Q: What surface of the target does this binder cover?

A: A mostly helical face of an HDIG domain-containing protein from Gemella, with a hydrophobic middle and charged edges. The 81-residue minibinder lays two helices across it.

Q: Here is the target: MEEYLTTVFELFISKGKACKRSGFSLTLLAMETAEVSPIIAEKCSDILENWRLLLADGLFDRNLPEDVCNPISEWLFTSIQGALTANRIHKDEAFLLNIKTSIKFVATSSPETLREIFSRPDEDEIIA

And the starting binder: SPDVNLDIIEQNHEQYMEFLRKYDDLFDNKAPYLTPEELRQEALKLVEDFDDNTRKTYKDFRKERRRQKREERRERRRGRH

Backbone model:
């Protein structure tokens, strides 16, 4: 588990840092285009969702219960996008390294602990 | 056995890097010579090409996940008496 998530983290974040536009992400592109070109933002959203679903499948293949694969993948994926954004804003790679704590937590926690933490909130807990 | 999930994620990453290079080229080198509508159409084409490649990879992943669910159902039926 930890080796898998570390490899996925490196693929989504560290290799992307070699690009001319360091810290660029599809999340930033979607946000920048949301009102000007909703079609581009929708396509970015579809790509990001496909990446999240691949992560969820990798968690399932590594014996996480099916009911936590979506919530955990959502949490890890949004944390990675937030870390990319924070690194771009502050020009500080420490934000990217903080994801390693999240990876270790998921990799070392029992399925019972993960279910207790990653149960879906009630719909009225979602910020509108 | 080879990790199909990780191979698919690596393929998507390579397509993402290619998309970023094309995106940089579009906005750094071509954008001054394009109308706003032309620029929007070129950007849409880059995102669509990337989305299409990601969808092909995603189809392979969904096919494997359906196969795994069929195996789980077979195992549950074999465990019954």
């Amino acid at each position: 588990m930890e080796e898998y998530l570390t490899t996925v983290f490196e693929l989504f974040i560290s290799k992307g840092k070699a690009c001319k536009r360091s810290g660029f992400s599809l999340t930033l592109l979607a946000m920048e285009t949301a009102e000007v070109s909703p079609i581009i933002a929708e396509k970015c959203s579809d790509i990001l969702e496909n990446w999240r679903l691949l992560l969820a499948d990798g968690l399932f293949d590594r014996n996480l219960p099916e009911d936590v694969c979506n919530p955990i993948s959502e949490w890890l994926f949004t944390s990675i996008q937030g870390a990319l954004t924070a690194n771009r804003i502050h020009k500080d790679e420490a934000f990217l390294l903080n994801i390693k704590t999240s990876i270790k937590f998921v990799a070392t926690s029992s399925p019972e602990t993960l279910r207790e933490i990653f149960s879906r909130p009630d719909e009225d807990e979602i910020i509108a | 056995s080879p990790d199909v999930n990780l191979d698919i994620i690596e393929q998507n990453h390579e397509q993402y890097m290619e998309f970023l290079r094309k995106y940089d080229d579009l906005f750094d080198n071509k954008a001054p010579y394009l109308t706003p509508e032309e620029l929007r159409q070129e950007a849409l084409k880059l995102v669509e090409d990337f989305d299409d490649n990601t969808r092909k990879t995603y189809k392979d992943f969904r096919k494997e996940r359906r196969r795994q669910k069929r195996e789980e159902r077979r195992e549950r039926r074999r465990g019954r008496h």

How firm is the evidence?

A: All structures and outcomes here are computed predictions, untested by experiment. Each round is compared with the baseline, the best design so far.

Q: Is I9M harmful or helpful?

A: Helpful, the predictions say, so it enters the baseline. On the binder's first helix, Ile9 touches target Tyr4 and Leu54. Methionine keeps Leu54 and trades Tyr4 for Val8 and Leu55, its flexible chain probably fitting this hydrophobic patch better.

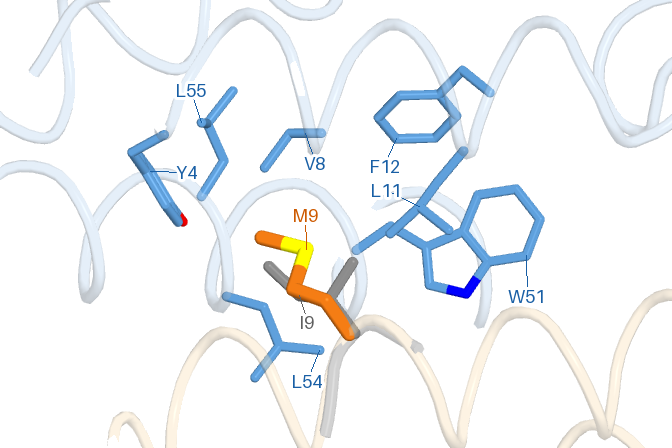
I9M, with the old side chain gray, the new one orange and target residues blue, including Tyr4, Val8, Leu54 and Leu55. Each close-up shows one of several predicted models, with close polar atoms joined by dashes; the text goes by what most predictions agree on, which may be fewer bonds.

Q: Does N12Y+D51Q hurt binding?

A: No, it is predicted to help greatly, and both mutations carry forward. Tyr12 keeps asparagine's contact with target Trp51 and adds Leu54. On the second helix, Asp51 pairs with target Lys43 but sits near the negative Asp46; neutral Gln51 hydrogen-bonds to both. That plausibly relieves repulsion, though this round cannot divide the credit.

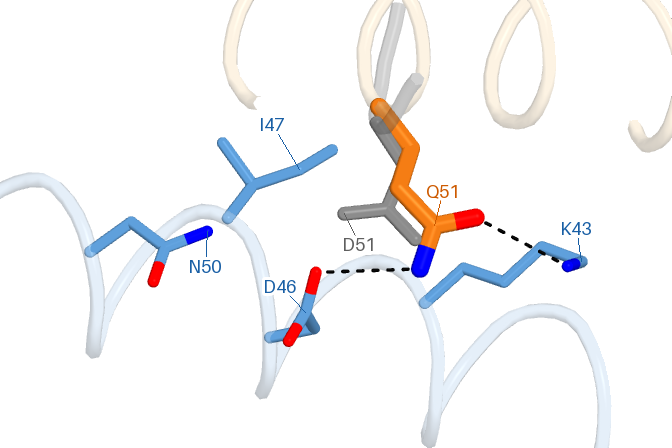
D51Q beside target Lys43, Asp46 and Ile47.

Q: Should I expect N5M to boost binding?

A: No, expect a decline. Binder Asn5 hydrogen-bonds to target Tyr4, Asp57 and the Leu54 backbone. Methionine rests against all three, but packing seems a poor substitute for those bonds.

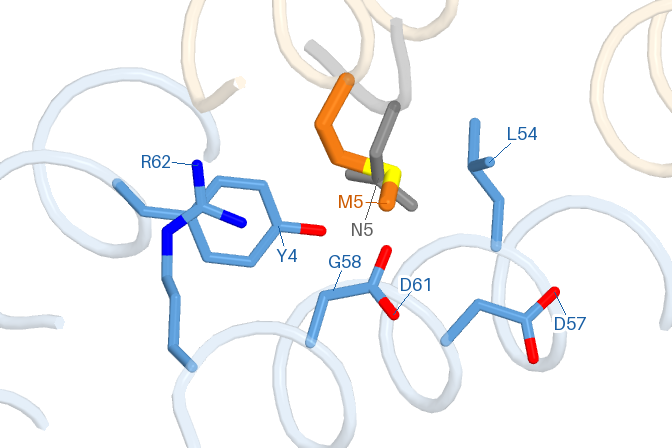
N5M among target Tyr4, Leu54 and Asp57.

Q: Does D28E give the target a stronger partner than the baseline?

A: No, an equivalent one is predicted, so Asp28 stays. Glutamate loses aspartate's salt bridge to target Arg21, suggesting that this peripheral pairing contributes little.

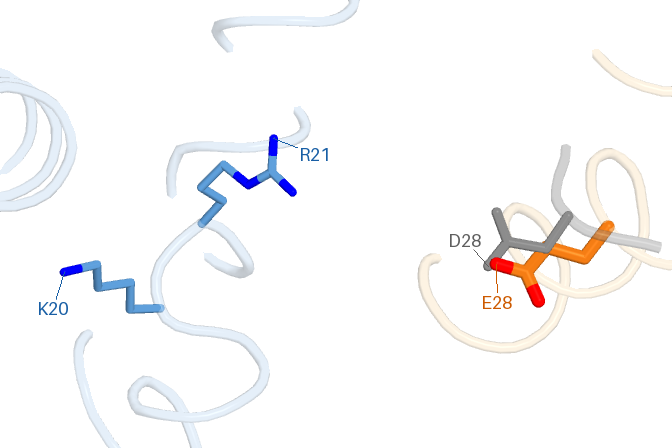
D28E near target Lys20 and Arg21.

Q: Judge M17Q+F50Y: does binding drop?

A: No, modelled binding holds steady, and neither is kept. Gln17 exchanges methionine's contact with target Lys15 for a hydrogen bond to the Ser14 backbone. Tyr50 meets target Leu26 and Ile47 just as phenylalanine does.

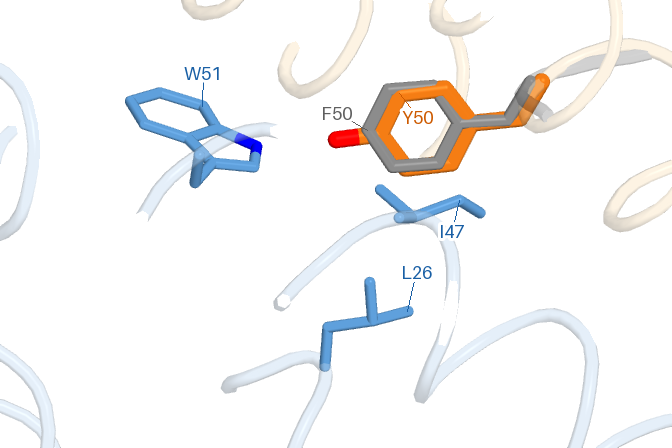
F50Y with target Leu26, Ile47 and Trp51.

Q: Is N5Y+Y23W harmful or helpful?

A: Harmful, by the predictions. Tyr5 reaches target Gly58 and Asp61 but forfeits asparagine's hydrogen bonds. Trp23 keeps target Leu29 while swapping Arg21 and Phe24 for Thr33. Either mutation could be responsible.

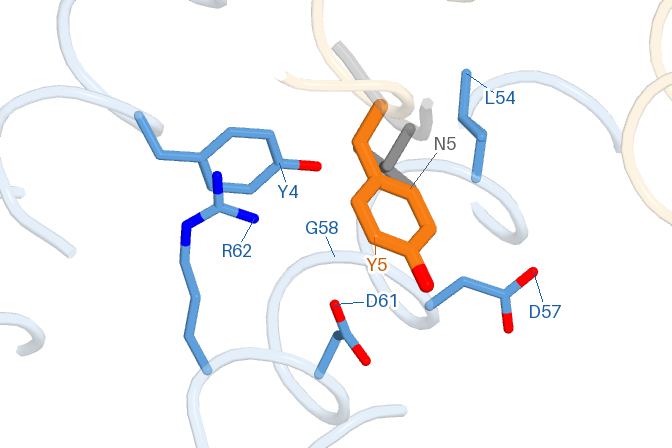
N5Y with target Tyr4, Asp57, Gly58 and Asp61.

Q: Does N5G+M9F hurt binding?

A: Yes, predicted binding suffers. Gly5 only grazes target Leu54, while Phe9 touches the same residues as methionine. Losing Asn5's hydrogen bonds is a likely cause, although the rigid ring may also fit less well.

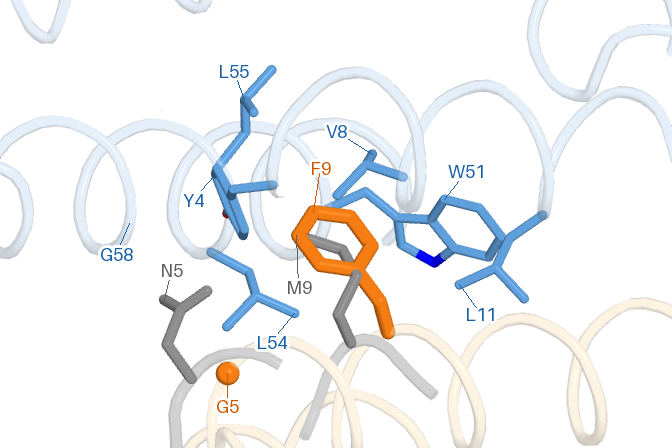
N5G+M9F with target Tyr4, Val8, Leu54 and Leu55.

Q: Should I expect a boost from Y16I+L44F?

A: No, a decline is likely. Binder Tyr16 hydrogen-bonds to the target's loop backbone at Phe24 and Leu26; isoleucine, lacking a hydroxyl, keeps only the packing against target Trp51. Phe44 adds target Ile39 to leucine's Ile40 and Lys43. The lost bonds may explain the result, but neither mutation appears alone.

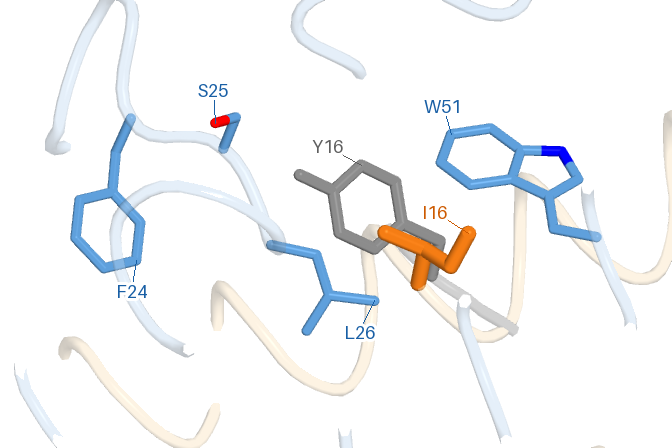
Y16I beside target Phe24, Leu26 and Trp51.

Q: Could M17L give the target a stronger partner?

A: No, a comparable one is expected, and Met17 remains. Leucine loses the contact with target Lys15 and forms no lasting replacement, so that contact looks dispensable.

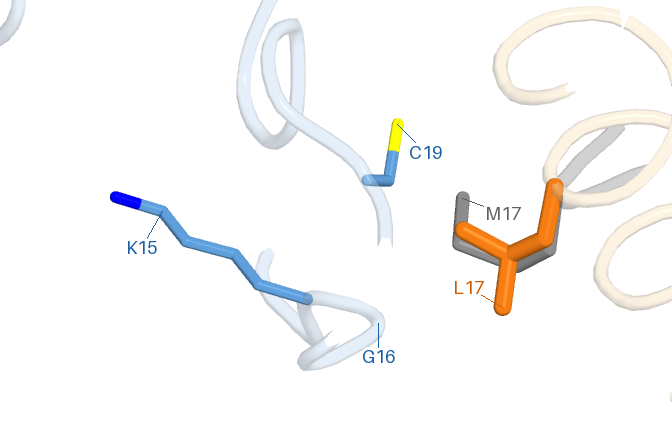
M17L near target Lys15, Gly16 and Cys19.

Q: Judge D3P+N5G: does binding drop?

A: Yes, computed binding drops. Proline removes the salt bridge from Asp3, in the binder's opening loop, to target Arg62, and glycine again removes Asn5's hydrogen bonds. Glycine may also loosen the start of the helix.

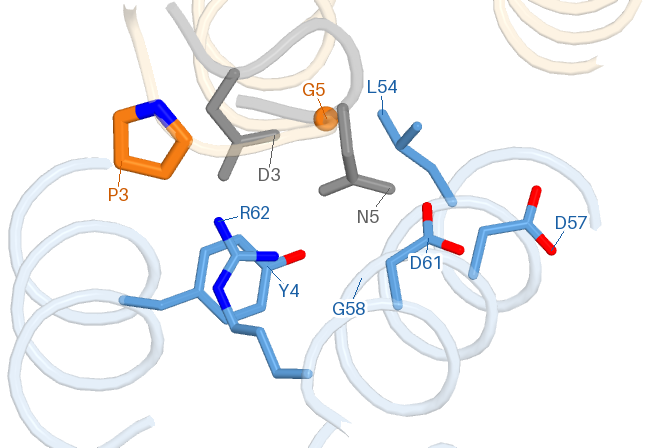
D3P+N5G with target Tyr4, Leu54, Asp57 and Arg62.

Q: Is I8A harmful or helpful?

A: Helpful in the model, and it joins the baseline. Alanine touches target Leu54, as isoleucine does. Binder Tyr58 gains contact with Leu54 and a hydrogen bond to target Asp57, while binder Asn5 and Arg65 lose their bonds to that aspartate. Perhaps the small, helix-favoring residue lets its neighbors settle better.

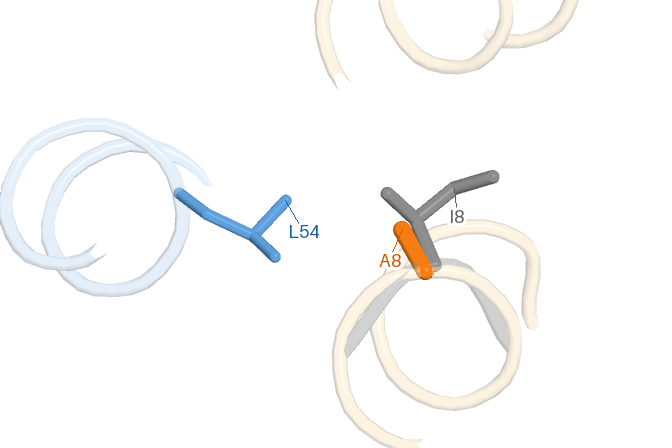
I8A against target Leu54.

Q: Does H13Y+D24W hurt binding?

A: No, predicted binding is essentially unchanged, so the baseline stands. Tyr13 shifts a backbone hydrogen bond from target Leu11 to Phe12 and reaches Trp51. Trp24 gains target Phe24 but gives up aspartate's bonds to Arg21 and the Lys20 backbone. Gains and losses may cancel.

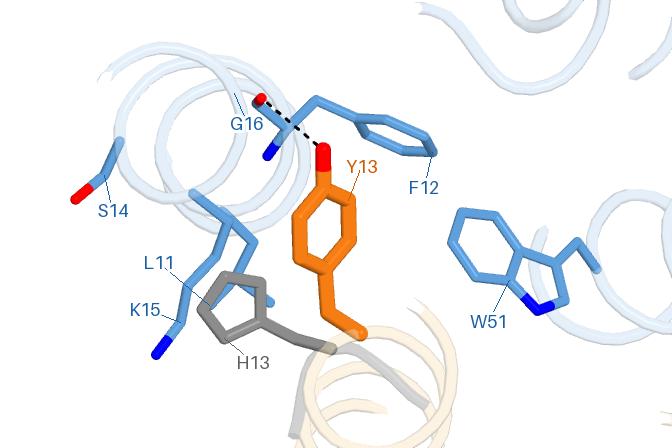
H13Y among target Leu11, Phe12, Lys15 and Trp51.

Q: Should I expect Y12N+F50L to boost binding?

A: Yes, a boost is predicted, and both carry forward. Asn12 keeps target Trp51 but loses Asn50 and Leu54, while Leu50 retains phenylalanine's partners, target Leu26 and Ile47. These contacts don't explain the gain. Still, reverting position 12 suggests that Gln51 mattered more in N12Y+D51Q.

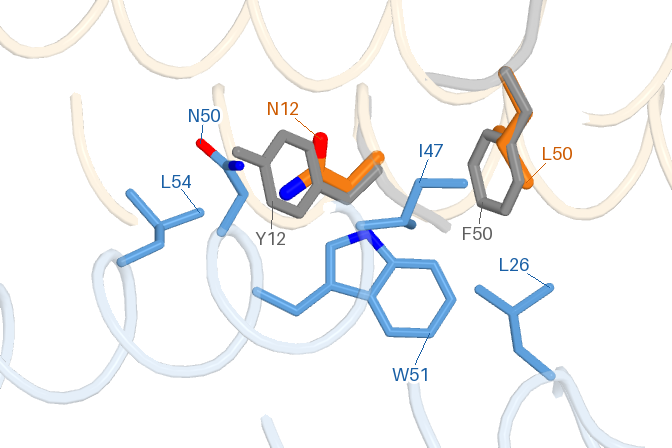
Y12N+F50L with target Leu26, Ile47, Trp51 and Leu54.

Q: Does N12Q+G79R make a stronger partner than this baseline?

A: No, the model rates them alike, and neither mutation is adopted. Gln12 leans on target Trp51 as asparagine does. Position 79, near the binder's end, makes no stable target contact either way.

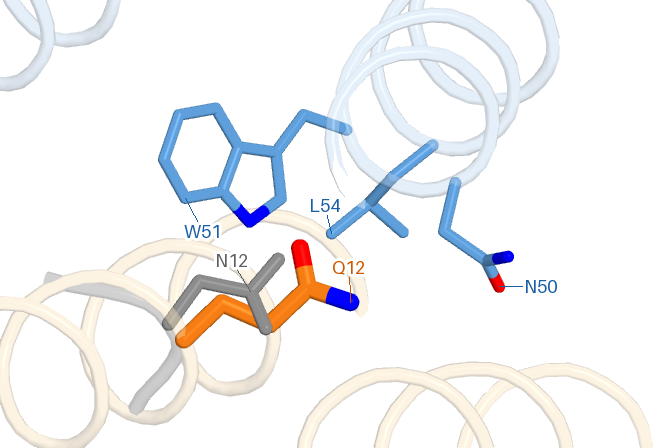
N12Q near target Asn50, Trp51 and Leu54.

Q: Judge N5Y alone: does binding drop?

A: Yes, it is predicted to drop. Tyrosine lies against target Tyr4 and Gly58 without asparagine's hydrogen bonds to Tyr4 and the Leu54 backbone. This site appears to prefer a short amide.

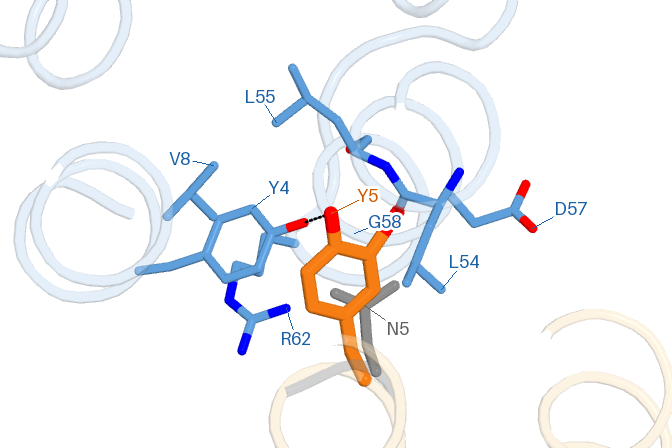
N5Y beside target Tyr4, Leu54 and Gly58.

Q: Is F19W+Y23A harmful or helpful?

A: Neither, by the predictions, so the baseline stays. Trp19 keeps target Leu26 and trades Phe24 for Ser25 and Leu29, while Ala23 lets go of target Phe24 and Leu29. The larger ring may compensate for the missing tyrosine.

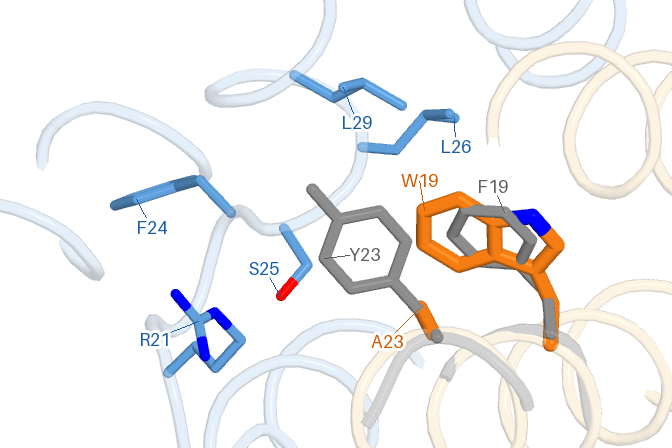
F19W+Y23A with target Phe24, Ser25, Leu26 and Leu29.

Q: Does D3Y+Q51I hurt binding?

A: Yes, modelled binding falls sharply. Tyr3 loses the salt bridge to target Arg62. Ile51 still touches target Lys43 and Ile47 but cannot hydrogen-bond to Lys43 or Asp46. Both mutations deprive charged residues of polar partners, so both may contribute.

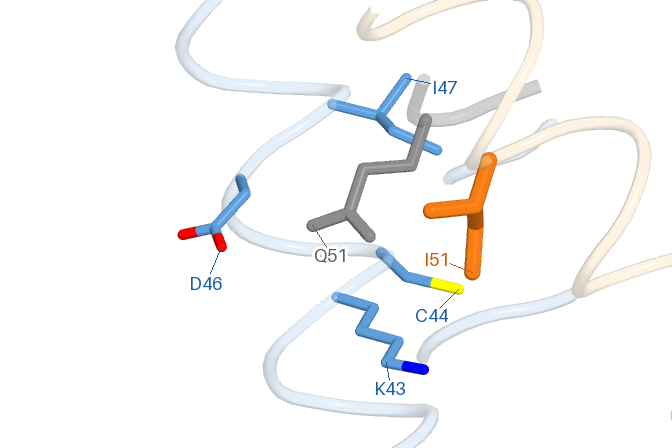
Q51I beside target Lys43, Asp46 and Ile47.

Q: Which design comes out best?

A: The one carrying I8A+I9M+F50L+D51Q, with a confidently modelled interface and far better predicted binding than the start: SPDVNLDAMEQNHEQYMEFLRKYDDLFDNKAPYLTPEELRQEALKLVEDLQDNTRKTYKDFRKERRRQKREERRERRRGRH

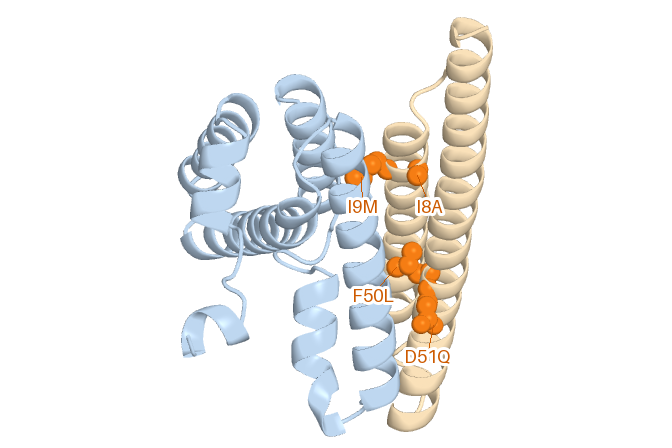
The final complex, target pale blue and binder pale orange, with side chains that differ from the start as orange spheres.

Q: What does this target want from a binder?

A: The predictions favor modest hydrophobic side chains in the middle: binder Ala8 and Met9 around target Leu54, and Leu50, seen only alongside Asn12, against target Leu26 and Ile47.

Around these, they favor hydrogen bonding: binder Asn5 to target Tyr4 and the Leu54 backbone, probably Gln51 to target Lys43 and Asp46, and probably Tyr16 to the target's loop backbone. Binder Asp3 also seems worth keeping opposite target Arg62. Binder positions 17 and 28 look more tolerant.

They argue against replacing those polar anchors with hydrophobic residues or glycine, and probably against placing an acid beside target Asp46. Extra bulk and extra contacts do not reliably improve predicted binding.